Designing a minibinder against a TIGR01777 family protein

A polar asparagine, set among leucines and phenylalanines, marks this largely hydrophobic site on a TIGR01777 family protein from Gammaproteobacteria. The binder is an 80-residue helical minibinder. All structures here are predictions, and every effect on binding is computed from them rather than measured.

Target sequence: MFIYVILLYKIQREYKLKKIVIAGGSGYIGSSFQKKFKDKYQIKILTRSPKNTYDINELEDCDIIINLAGETIFPNRWTKSRKAKLQQSRYFYSKELLEAAEKFNVSHYVQASAISYYPPSKTKIYSEDDVIKMSANFSSKLVHKWESSINFSTNKNYSLLRIGPVIGSKSNFVIPLFLQFNNFLGGNIGSGEQILSWIHIEDVIDSMEFIINRKIFGPVNLVSPNPVTNHEMSEMIARVLHRPNYLHLPEVFYKTLFGNASELLLEGQNVEPKKLLESGFNFKFSDFSKAFKDSI

Starting binder: SDAEENAIEYKRLMRMARIYRRIIRALTDIIRWLLRQIAKAGGKEKKKLEFDLFLANLARFYVQIKLHITEIQMKEIENQ

A model of the two together, with the target as the first chain:
């Protein structure tokens, strides 16, 4: 009797919760979102078949699709084959999920993108209102191709999350910086003038949930309101770690270590979270030093 | 097949990671030895040892990054 009542209660609770399907949900953002919101939503992590396809019928009863597949571009040495694989995977994968969202009349489709959509600049401040032509670098081309899978003229229940470098415990952005400074090699990356429009992982997942709840559509910049230059970041990291900050390794070092992906470290853009701020989103981590200290 | 290619690549990445960990351990031992020598030295000998320490730290950082990239690539295969 008691176990039967508990089972019926769980079935009723599950029926009432909105169902979110997350593609690429085993990654850093997806796992963090699931961990925090597992009691608020019915969350399913979508897995790919060995042939790199989804079972589209797994999406039939979902309310919300979050596509995080391939959302992270880590600075590593890209071969020609890996570049082609990344472009093909992200473009066609997003098209398949979008087609399923339309077929099953999903109430909200959320796709991860990146602030590499915006061209590098030391002076321009970008917002979601800016319409940008693709730049020449690999990451910008990939992001523009990635976003081109969405046709806003035919479906308006879409959100594009243009995510900045994510600060968090064991994030792919924080680990190399920690290693650099912990080895007494602290200093600027290249010129140090490039702008970092960073965001803390807690603000990423909180803003994702906020976007879903408030039904905020179109492109949305997921960045802290307080960007820093690389030089300012280096000084803050050195202070937090009690390490020197006088060794400015040249661009060629990073190009040798990371190849073409080094552009993610050597170039930057100042991006503001206009939609989040105008919608009333409250950032937990708006200060880089506190965000970095929380992540180590 | 893709599954066979992934298995071969994963084994290669595992071997690379093991090699990098060994190199990092050796460099860490060298760095500890250099710090002990620097504490005893003075003058020009100390400055030469301090430069050797800088090179050792740089080498360890480089290999630590190679290991991190290798581990990311292994996770990418695991998530397929």
């Amino acid at each position: 009797m008691f176990i039967y009542v508990i089972l019926l209660y769980k079935i009723q609770r599950e029926y009432k919760l909105k169902k979110i399907v997350i593609a690429g949900g085993s990654g850093y953002i997806g796992s963090s979102f699931q961990k925090k919101f597992k009691d608020k939503y019915q969350i399913k992590i979508l897995t790919r078949s060995p042939k790199n396809t989804y079972d589209i019928n797994e999406l039939e009863d979902c309310d919300i699709i979050i596509n995080l597949a391939g959302e992270t571009i880590f600075p590593n040495r890209w071969t020609k084959s890996r570049k082609a694989k990344l472009q093909q995977s992200r473009y066609f994968y997003s098209k398949e999920l979008l087609e399923a969202a339309e077929k099953f009349n999903v109430s909200h489709y959320v796709q991860a993108s990146a602030i590499s959509y915006y061209p590098p600049s030391k002076t321009k401040i970008y917002s979601e209102d800016d319409v940008i032509k693709m730049s020449a670098n690999f990451s910008s081309k990939l992001v523009h191709k990635w976003e081109s899978s969405i046709n806003f003229s035919t479906n308006k229940n879409y959100s594009l999350l243009r995510i900045g470098p994510v600060i968090g415990s064991k994030s792919n952005f924080v680990i190399p910086l920690f290693l650099q400074f912990n080895n007494f090699l602290g200093g600027n990356i290249g010129s140090g003038e490039q702008i970092l429009s960073w965001i803390h992982i807690e603000d990423v997942i909180d803003s994702m949930e906020f976007i879903i709840n408030r039904k905020i559509f179109g492109p949305v910049n997921l960045v802290s309101p307080n960007p820093v230059t690389n030089h300012e970041m280096s000084e803050m990291i050195a202070r937090v770690l009690h390490r020197p900050n006088y060794l400015h390794l040249p661009e060629v070092f990073y190009k040798t270590l990371f190849g073409n992906a080094s552009e993610l470290l050597l170039e930057g853009q100042n991006v503001e979270p206009k939609k989040l701020l105008e919608s009333g989103f409250n950032f937990k981590f708006s200060d880089f030093s506190k965000a970095f200290k929380d992540s180590i | 097949s893709d599954a066979e290619e992934n298995a071969i690549e994963y084994k290669r990445l595992m071997r690379m990671a093991r090699i990098y960990r060994r190199i990092i351990r050796a460099l860490t031992d060298i760095i500890r030895w250099l710090l002990r020598q620097i504490a005893k030295a003075g003058g020009k000998e100390k400055k030469k040892l301090e430069f050797d320490l800088f090179l050792a730290n740089l080498a360890r950082f480089y290999v630590q990054i190679k290991l991190h990239i290798t581990e990311i690539q292994m996770k990418e295969i695991e998530n397929q």

The starting binder meets the target with its second helix. Binder Phe54 and Leu58 lie against target Leu185, while binder Asn57, Arg60, Phe61 and Gln64 surround the asparagine, target Asn183. Further along, binder Tyr62, Ile65, His68, Ile69 and Ile72 cover a patch that includes target Phe74, Pro176, Leu257 and Phe258. Each trial makes replacements in the parent sequence, meaning the best binder so far, and is compared with it.

The first trial pairs Tyr62Phe with Ile65Val, and predicted binding is unchanged. Without its hydroxyl, the ring at binder position 62 still meets target Phe253 and Leu257 and adds Leu249. The smaller valine loses target Leu257 and only grazes Pro176 and Phe258. The binder also settles differently, so gains and losses may cancel. Neither replacement is kept.

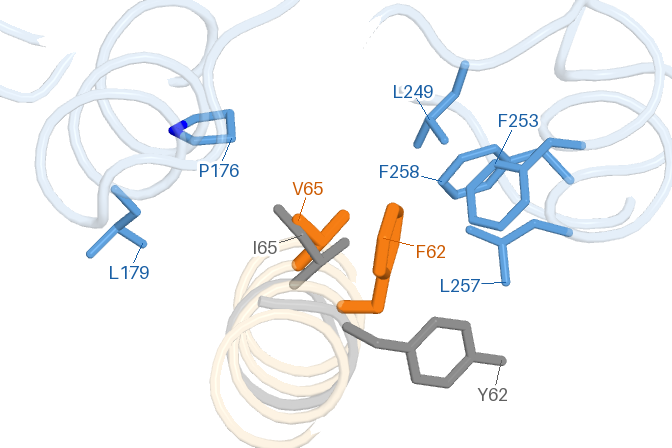
Tyr62Phe and Ile65Val near target Pro176, Phe253, Leu257 and Phe258, with old side chains in gray, new ones in orange and target residues in blue. Here and below, any dashes link polar atoms that lie close in one sampled model; the text goes by what most predictions agree on, which may be fewer bonds.

Ile69Met, further along the second helix, is predicted to bind worse. Methionine retains isoleucine's contacts with target Asn76 and Phe258, reaches Phe74 and adds a backbone hydrogen bond with Asn76. Elsewhere new polar contacts form, but binder Phe61 loses target Asn183 and binder Tyr62 loses target Phe253. The local contacts do not explain the result, and Ile69 stays.

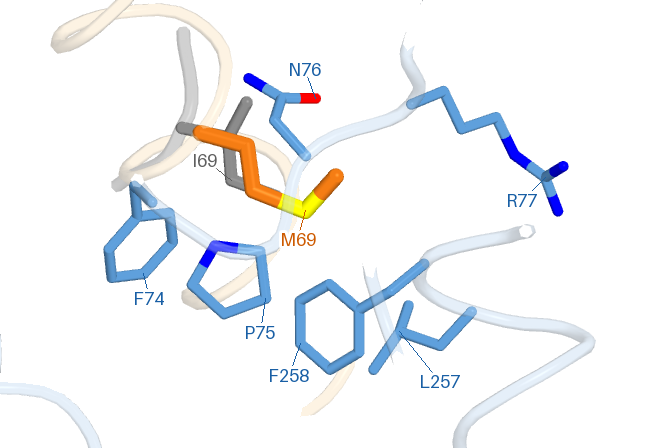
Ile69Met beside target Phe74, Asn76 and Phe258.

Asn57Arg gives a large predicted gain. The binder's asparagine rests against target Asn183, whereas the longer arginine reaches Phe184 in the adjoining loop. Arginine can lay both its aliphatic stem and its flat, charged tip against an aromatic ring, which may be why it suits this spot. The variant becomes the parent sequence.

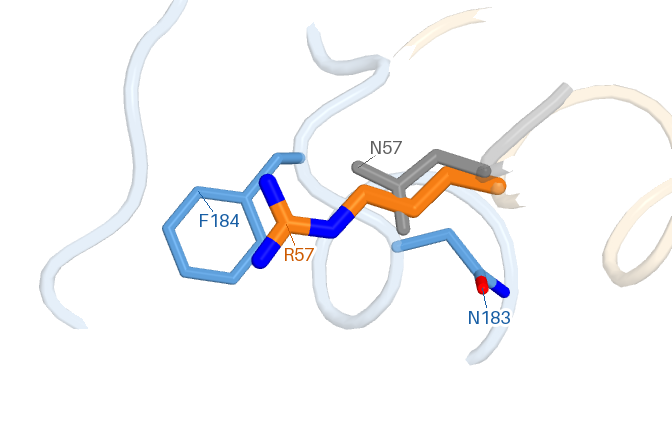
Asn57Arg next to target Asn183 and Phe184.

With Phe61Met and Glu76Met together, predicted affinity is much lower. In the parent sequence, Phe61 sits mid-interface against target Leu179, Gln180, Asn183, Leu185 and Phe253, and Glu76, near the binder's end, touches target Trp78. The variant cannot be placed reliably on the target, so it has no contacts to compare. Losing the central ring is a plausible cause, but this trial cannot separate the replacements. Both are discarded.

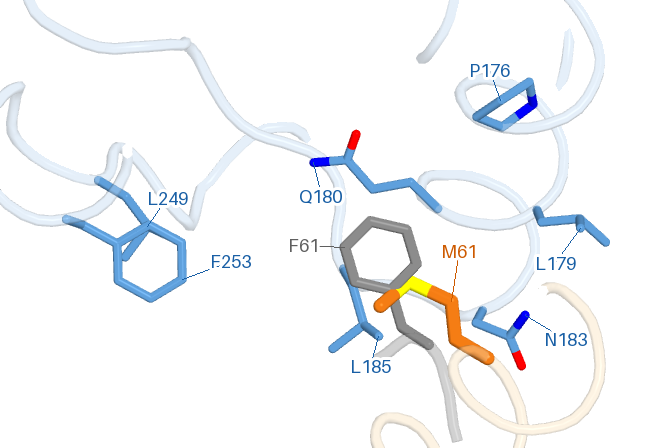
Phe61Met among target Leu179, Gln180, Asn183, Leu185 and Phe253.

Phe54Trp, at the opposite end of the binding face, is expected to hurt. Phenylalanine nestles against target Leu185 and Leu247, while tryptophan gives up both for a hydrogen bond to Tyr246. The larger ring probably fits less well between the leucines, and a polar bond seems a poor exchange for that packing. Phe54 is retained.

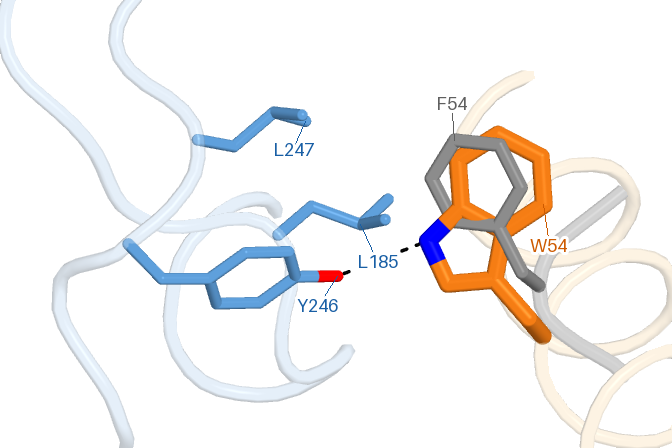
Phe54Trp near target Leu185, Tyr246 and Leu247.

Lys11Arg, in the first helix, leaves predicted binding unchanged. Neither side chain has a lasting contact with the target, and the positive charge is conserved. Binder Phe54 slips off target Leu247 in this model at no evident cost. The parent sequence keeps its lysine.

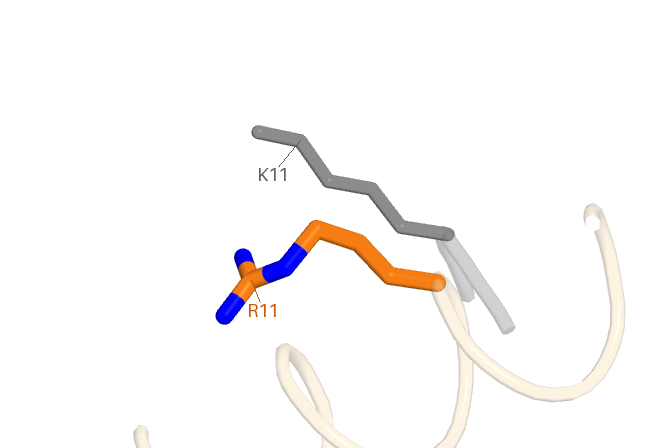
Lys11Arg, with no target residue close enough to be drawn.

Ile69Pro brings a large predicted loss. In the current parent sequence, the isoleucine only brushes target Asn76, Leu257 and Phe258, and proline makes no consistent contact. The binder moves, and its Phe61, Tyr62 and Ile65 lose target Phe253, Leu257 and Phe258, respectively. Proline lacks the backbone hydrogen a helix needs, so distortion of the binding helix is the likely explanation. The replacement is dropped.

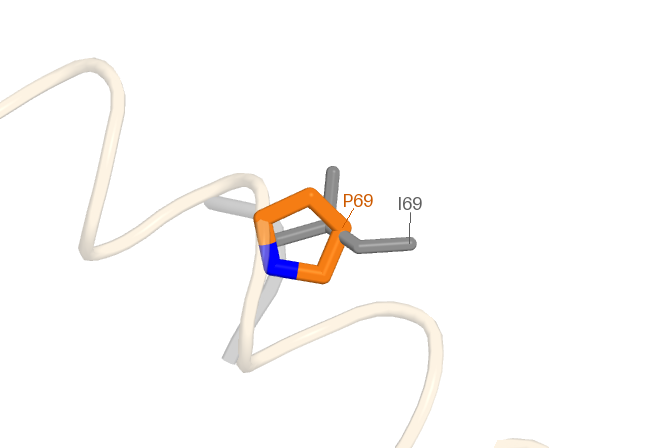
Ile69Pro, with the old binder laid onto the new pose and no target residue near enough to show.

The combination of Asp52Ala and Thr70Ala is predicted to bind better. Both positions are in the second helix, and neither engages the target before or after. The contacts do not account for the gain, since the same ones with target Phe253, Leu257 and Phe258 disappear as in the proline variant. Alanine favors a helix more than aspartate or threonine does, so the pair may steady the binding helix, although neither can be credited alone. Both enter the parent sequence.

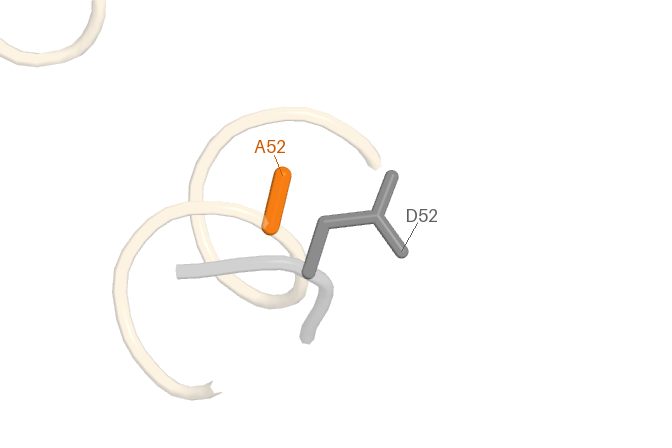
Asp52Ala, with no target residue within drawing range.

His68Phe is expected to help. In the parent sequence, the histidine lies against target Ile175 and Pro176. Phenylalanine holds on to these and extends to Phe74 and Asn172. A slightly larger, nonpolar ring probably covers this mostly hydrophobic surface better than a polar imidazole can. Phe68 is carried forward.

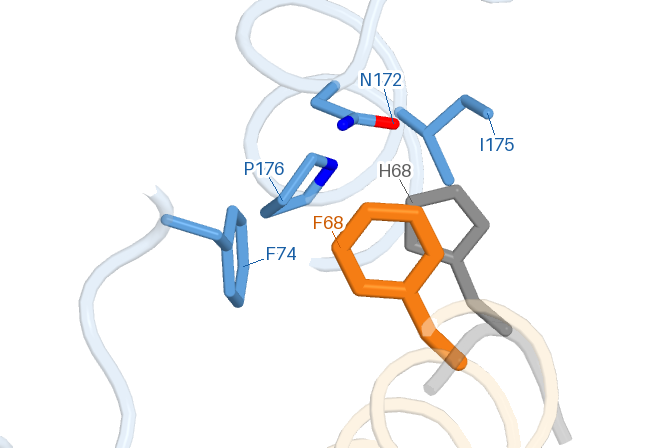
His68Phe against target Phe74, Asn172, Ile175 and Pro176.

When Arg57Gln is combined with Arg60Glu, predicted binding is sharply reduced. Arg57 by now touches both target Asn183 and Phe184, and glutamine keeps only Phe184. Arg60 hydrogen-bonds to Asn183, which glutamate scarcely reaches. Further away, binder Glu76 trades a salt bridge with target Arg82 for a hydrogen bond to Trp78. A looser hold on Asn183 and the loss of positive charge could both contribute, and the share of each replacement is unknown. The arginines stay.

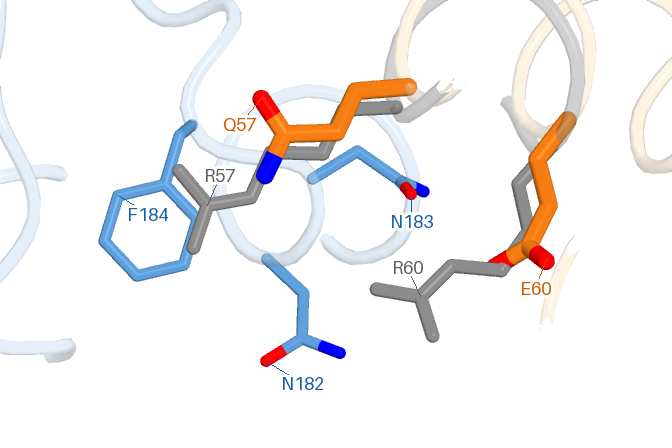
Arg57Gln and Arg60Glu beside target Asn182, Asn183 and Phe184.

Phe54Trp together with Ile65Arg is predicted to bind much worse. This time tryptophan keeps target Leu185 but again loses Leu247. Arginine abandons isoleucine's packing against target Pro176 and Phe258 and hydrogen-bonds to the backbone of Pro75, while binder Phe68 loses target Phe74. Phe54Trp alone gives a smaller predicted loss in an earlier parent sequence, which suggests that a charge in this hydrophobic patch adds to the harm. Neither is adopted.

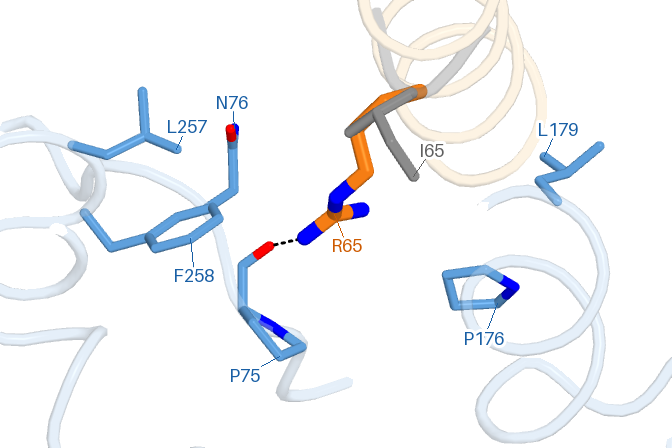
Ile65Arg near target Pro75, Pro176, Leu257 and Phe258.

For Arg60Asp, predicted affinity is far lower. Aspartate still hydrogen-bonds to target Asn183, as arginine does, but binder Arg57 and Phe61 lose their contacts with that residue and binder Gln64 loses its hydrogen bond to it. An acidic side chain at position 60 seems to unsettle the whole group around Asn183, a reading that also fits the glutamate variant. Arg60 remains.

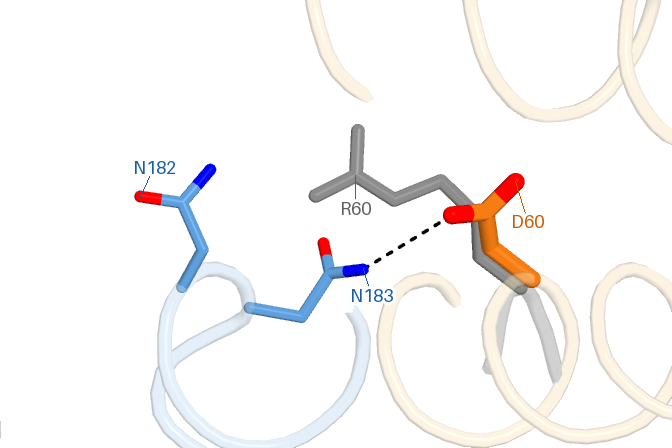
Arg60Asp next to target Asn182 and Asn183.

Asn79His, the binder's next-to-last residue, makes no difference to predicted binding. Asparagine skims target Ser26 and Arg48, whereas histidine sits more firmly against Ser26 alone. This peripheral contact apparently contributes little, and the parent sequence is left as it is.

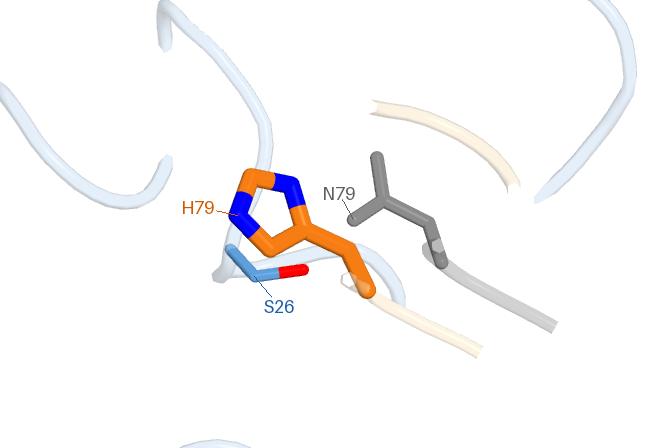
Asn79His beside target Ser26.

With Gln37Glu, predicted binding is unchanged. The position is in the first helix, and neither residue settles against the target, so the added negative charge presumably lies too far away to matter. Gln37 stays.

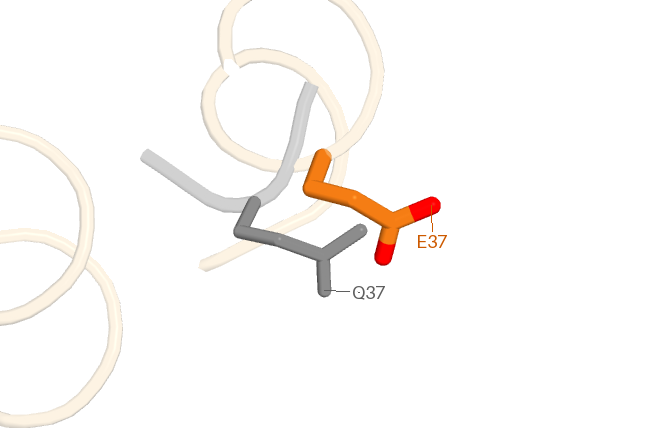
Gln37Glu, with no target residue near enough to appear.

Phe61Ile produces a large predicted loss. The parent's ring contacts target Leu179, Gln180, Asn183 and Leu185, but with isoleucine no dependable binding position emerges. Together with the earlier methionine variant, this suggests that hydrophobicity is not enough and that the site needs the breadth of a flat ring. The replacement is rejected.

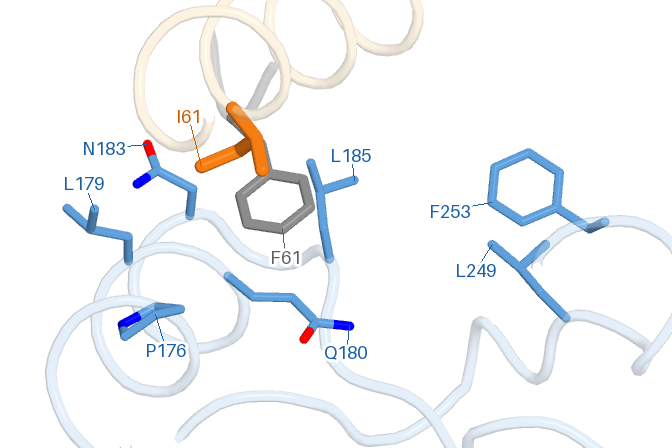
Phe61Ile among target Leu179, Gln180, Asn183 and Leu185.

Phe61Tyr is predicted to bind worse, though the loss is smaller than with isoleucine. Tyrosine keeps the ring and its contacts with target Leu179, Gln180, Asn183 and Leu185. However, the binder sits differently, and its Phe68 and Ile72 both lose target Phe74. The hydroxyl may be hard to accommodate, nudging the helix enough to loosen packing further along. Phe61 is kept.

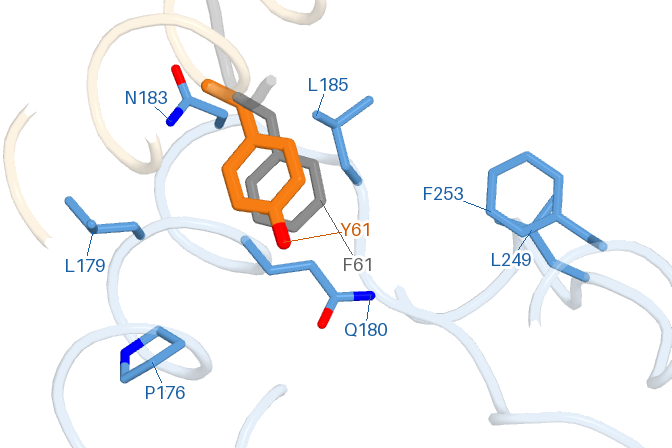
Phe61Tyr with target Leu179, Gln180, Asn183 and Leu185 around it.

The best design overall carries Asp52Ala, Asn57Arg, His68Phe and Thr70Ala. It is predicted to bind much better than the starting binder, and its interface is modelled with confidence.

Final binder: SDAEENAIEYKRLMRMARIYRRIIRALTDIIRWLLRQIAKAGGKEKKKLEFALFLARLARFYVQIKLFIAEIQMKEIENQ

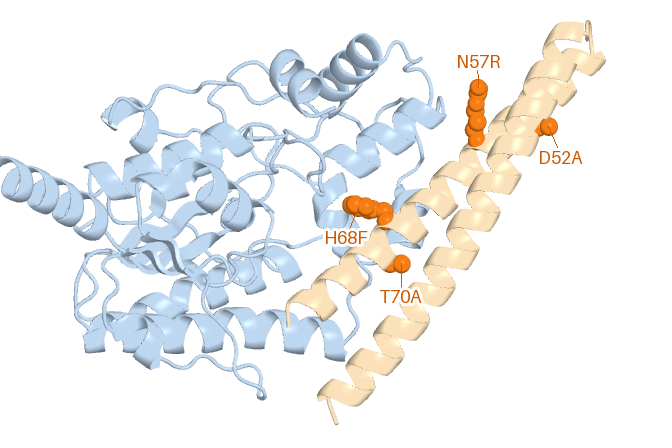
The final complex, with the target in pale blue, the binder in pale orange and the side chains that differ from the start as orange spheres.

Against this target, the predictions favor an unbroken helix with phenylalanines spaced along one face. Binder Phe54 covers target Leu185 and Leu247, Phe61 fills the center by target Leu179, Gln180, Asn183 and Leu185, and Phe68 spans target Phe74, Asn172, Ile175 and Pro176. Binder Tyr62, Ile65, Ile69 and Ile72 complete the hydrophobic face against target Leu257, Pro176, Phe258 and Phe74.

On the polar side, the predictions favor arginine at binder position 57, reaching target Phe184, with binder Arg60 and Gln64 hydrogen-bonding to target Asn183. Binder Glu76 forms a salt bridge with target Arg82, though its value is not tested alone. Alanines at binder positions 52 and 70 are favored as a pair, and the replacements tried at 11, 37 and 79 are neutral.

The predictions argue against an aliphatic side chain or tyrosine at binder position 61, tryptophan at 54, an acidic residue at 60, proline or methionine at 69 and, less certainly, arginine at 65. A new hydrogen bond is not expected to help here when it comes at the cost of hydrophobic packing.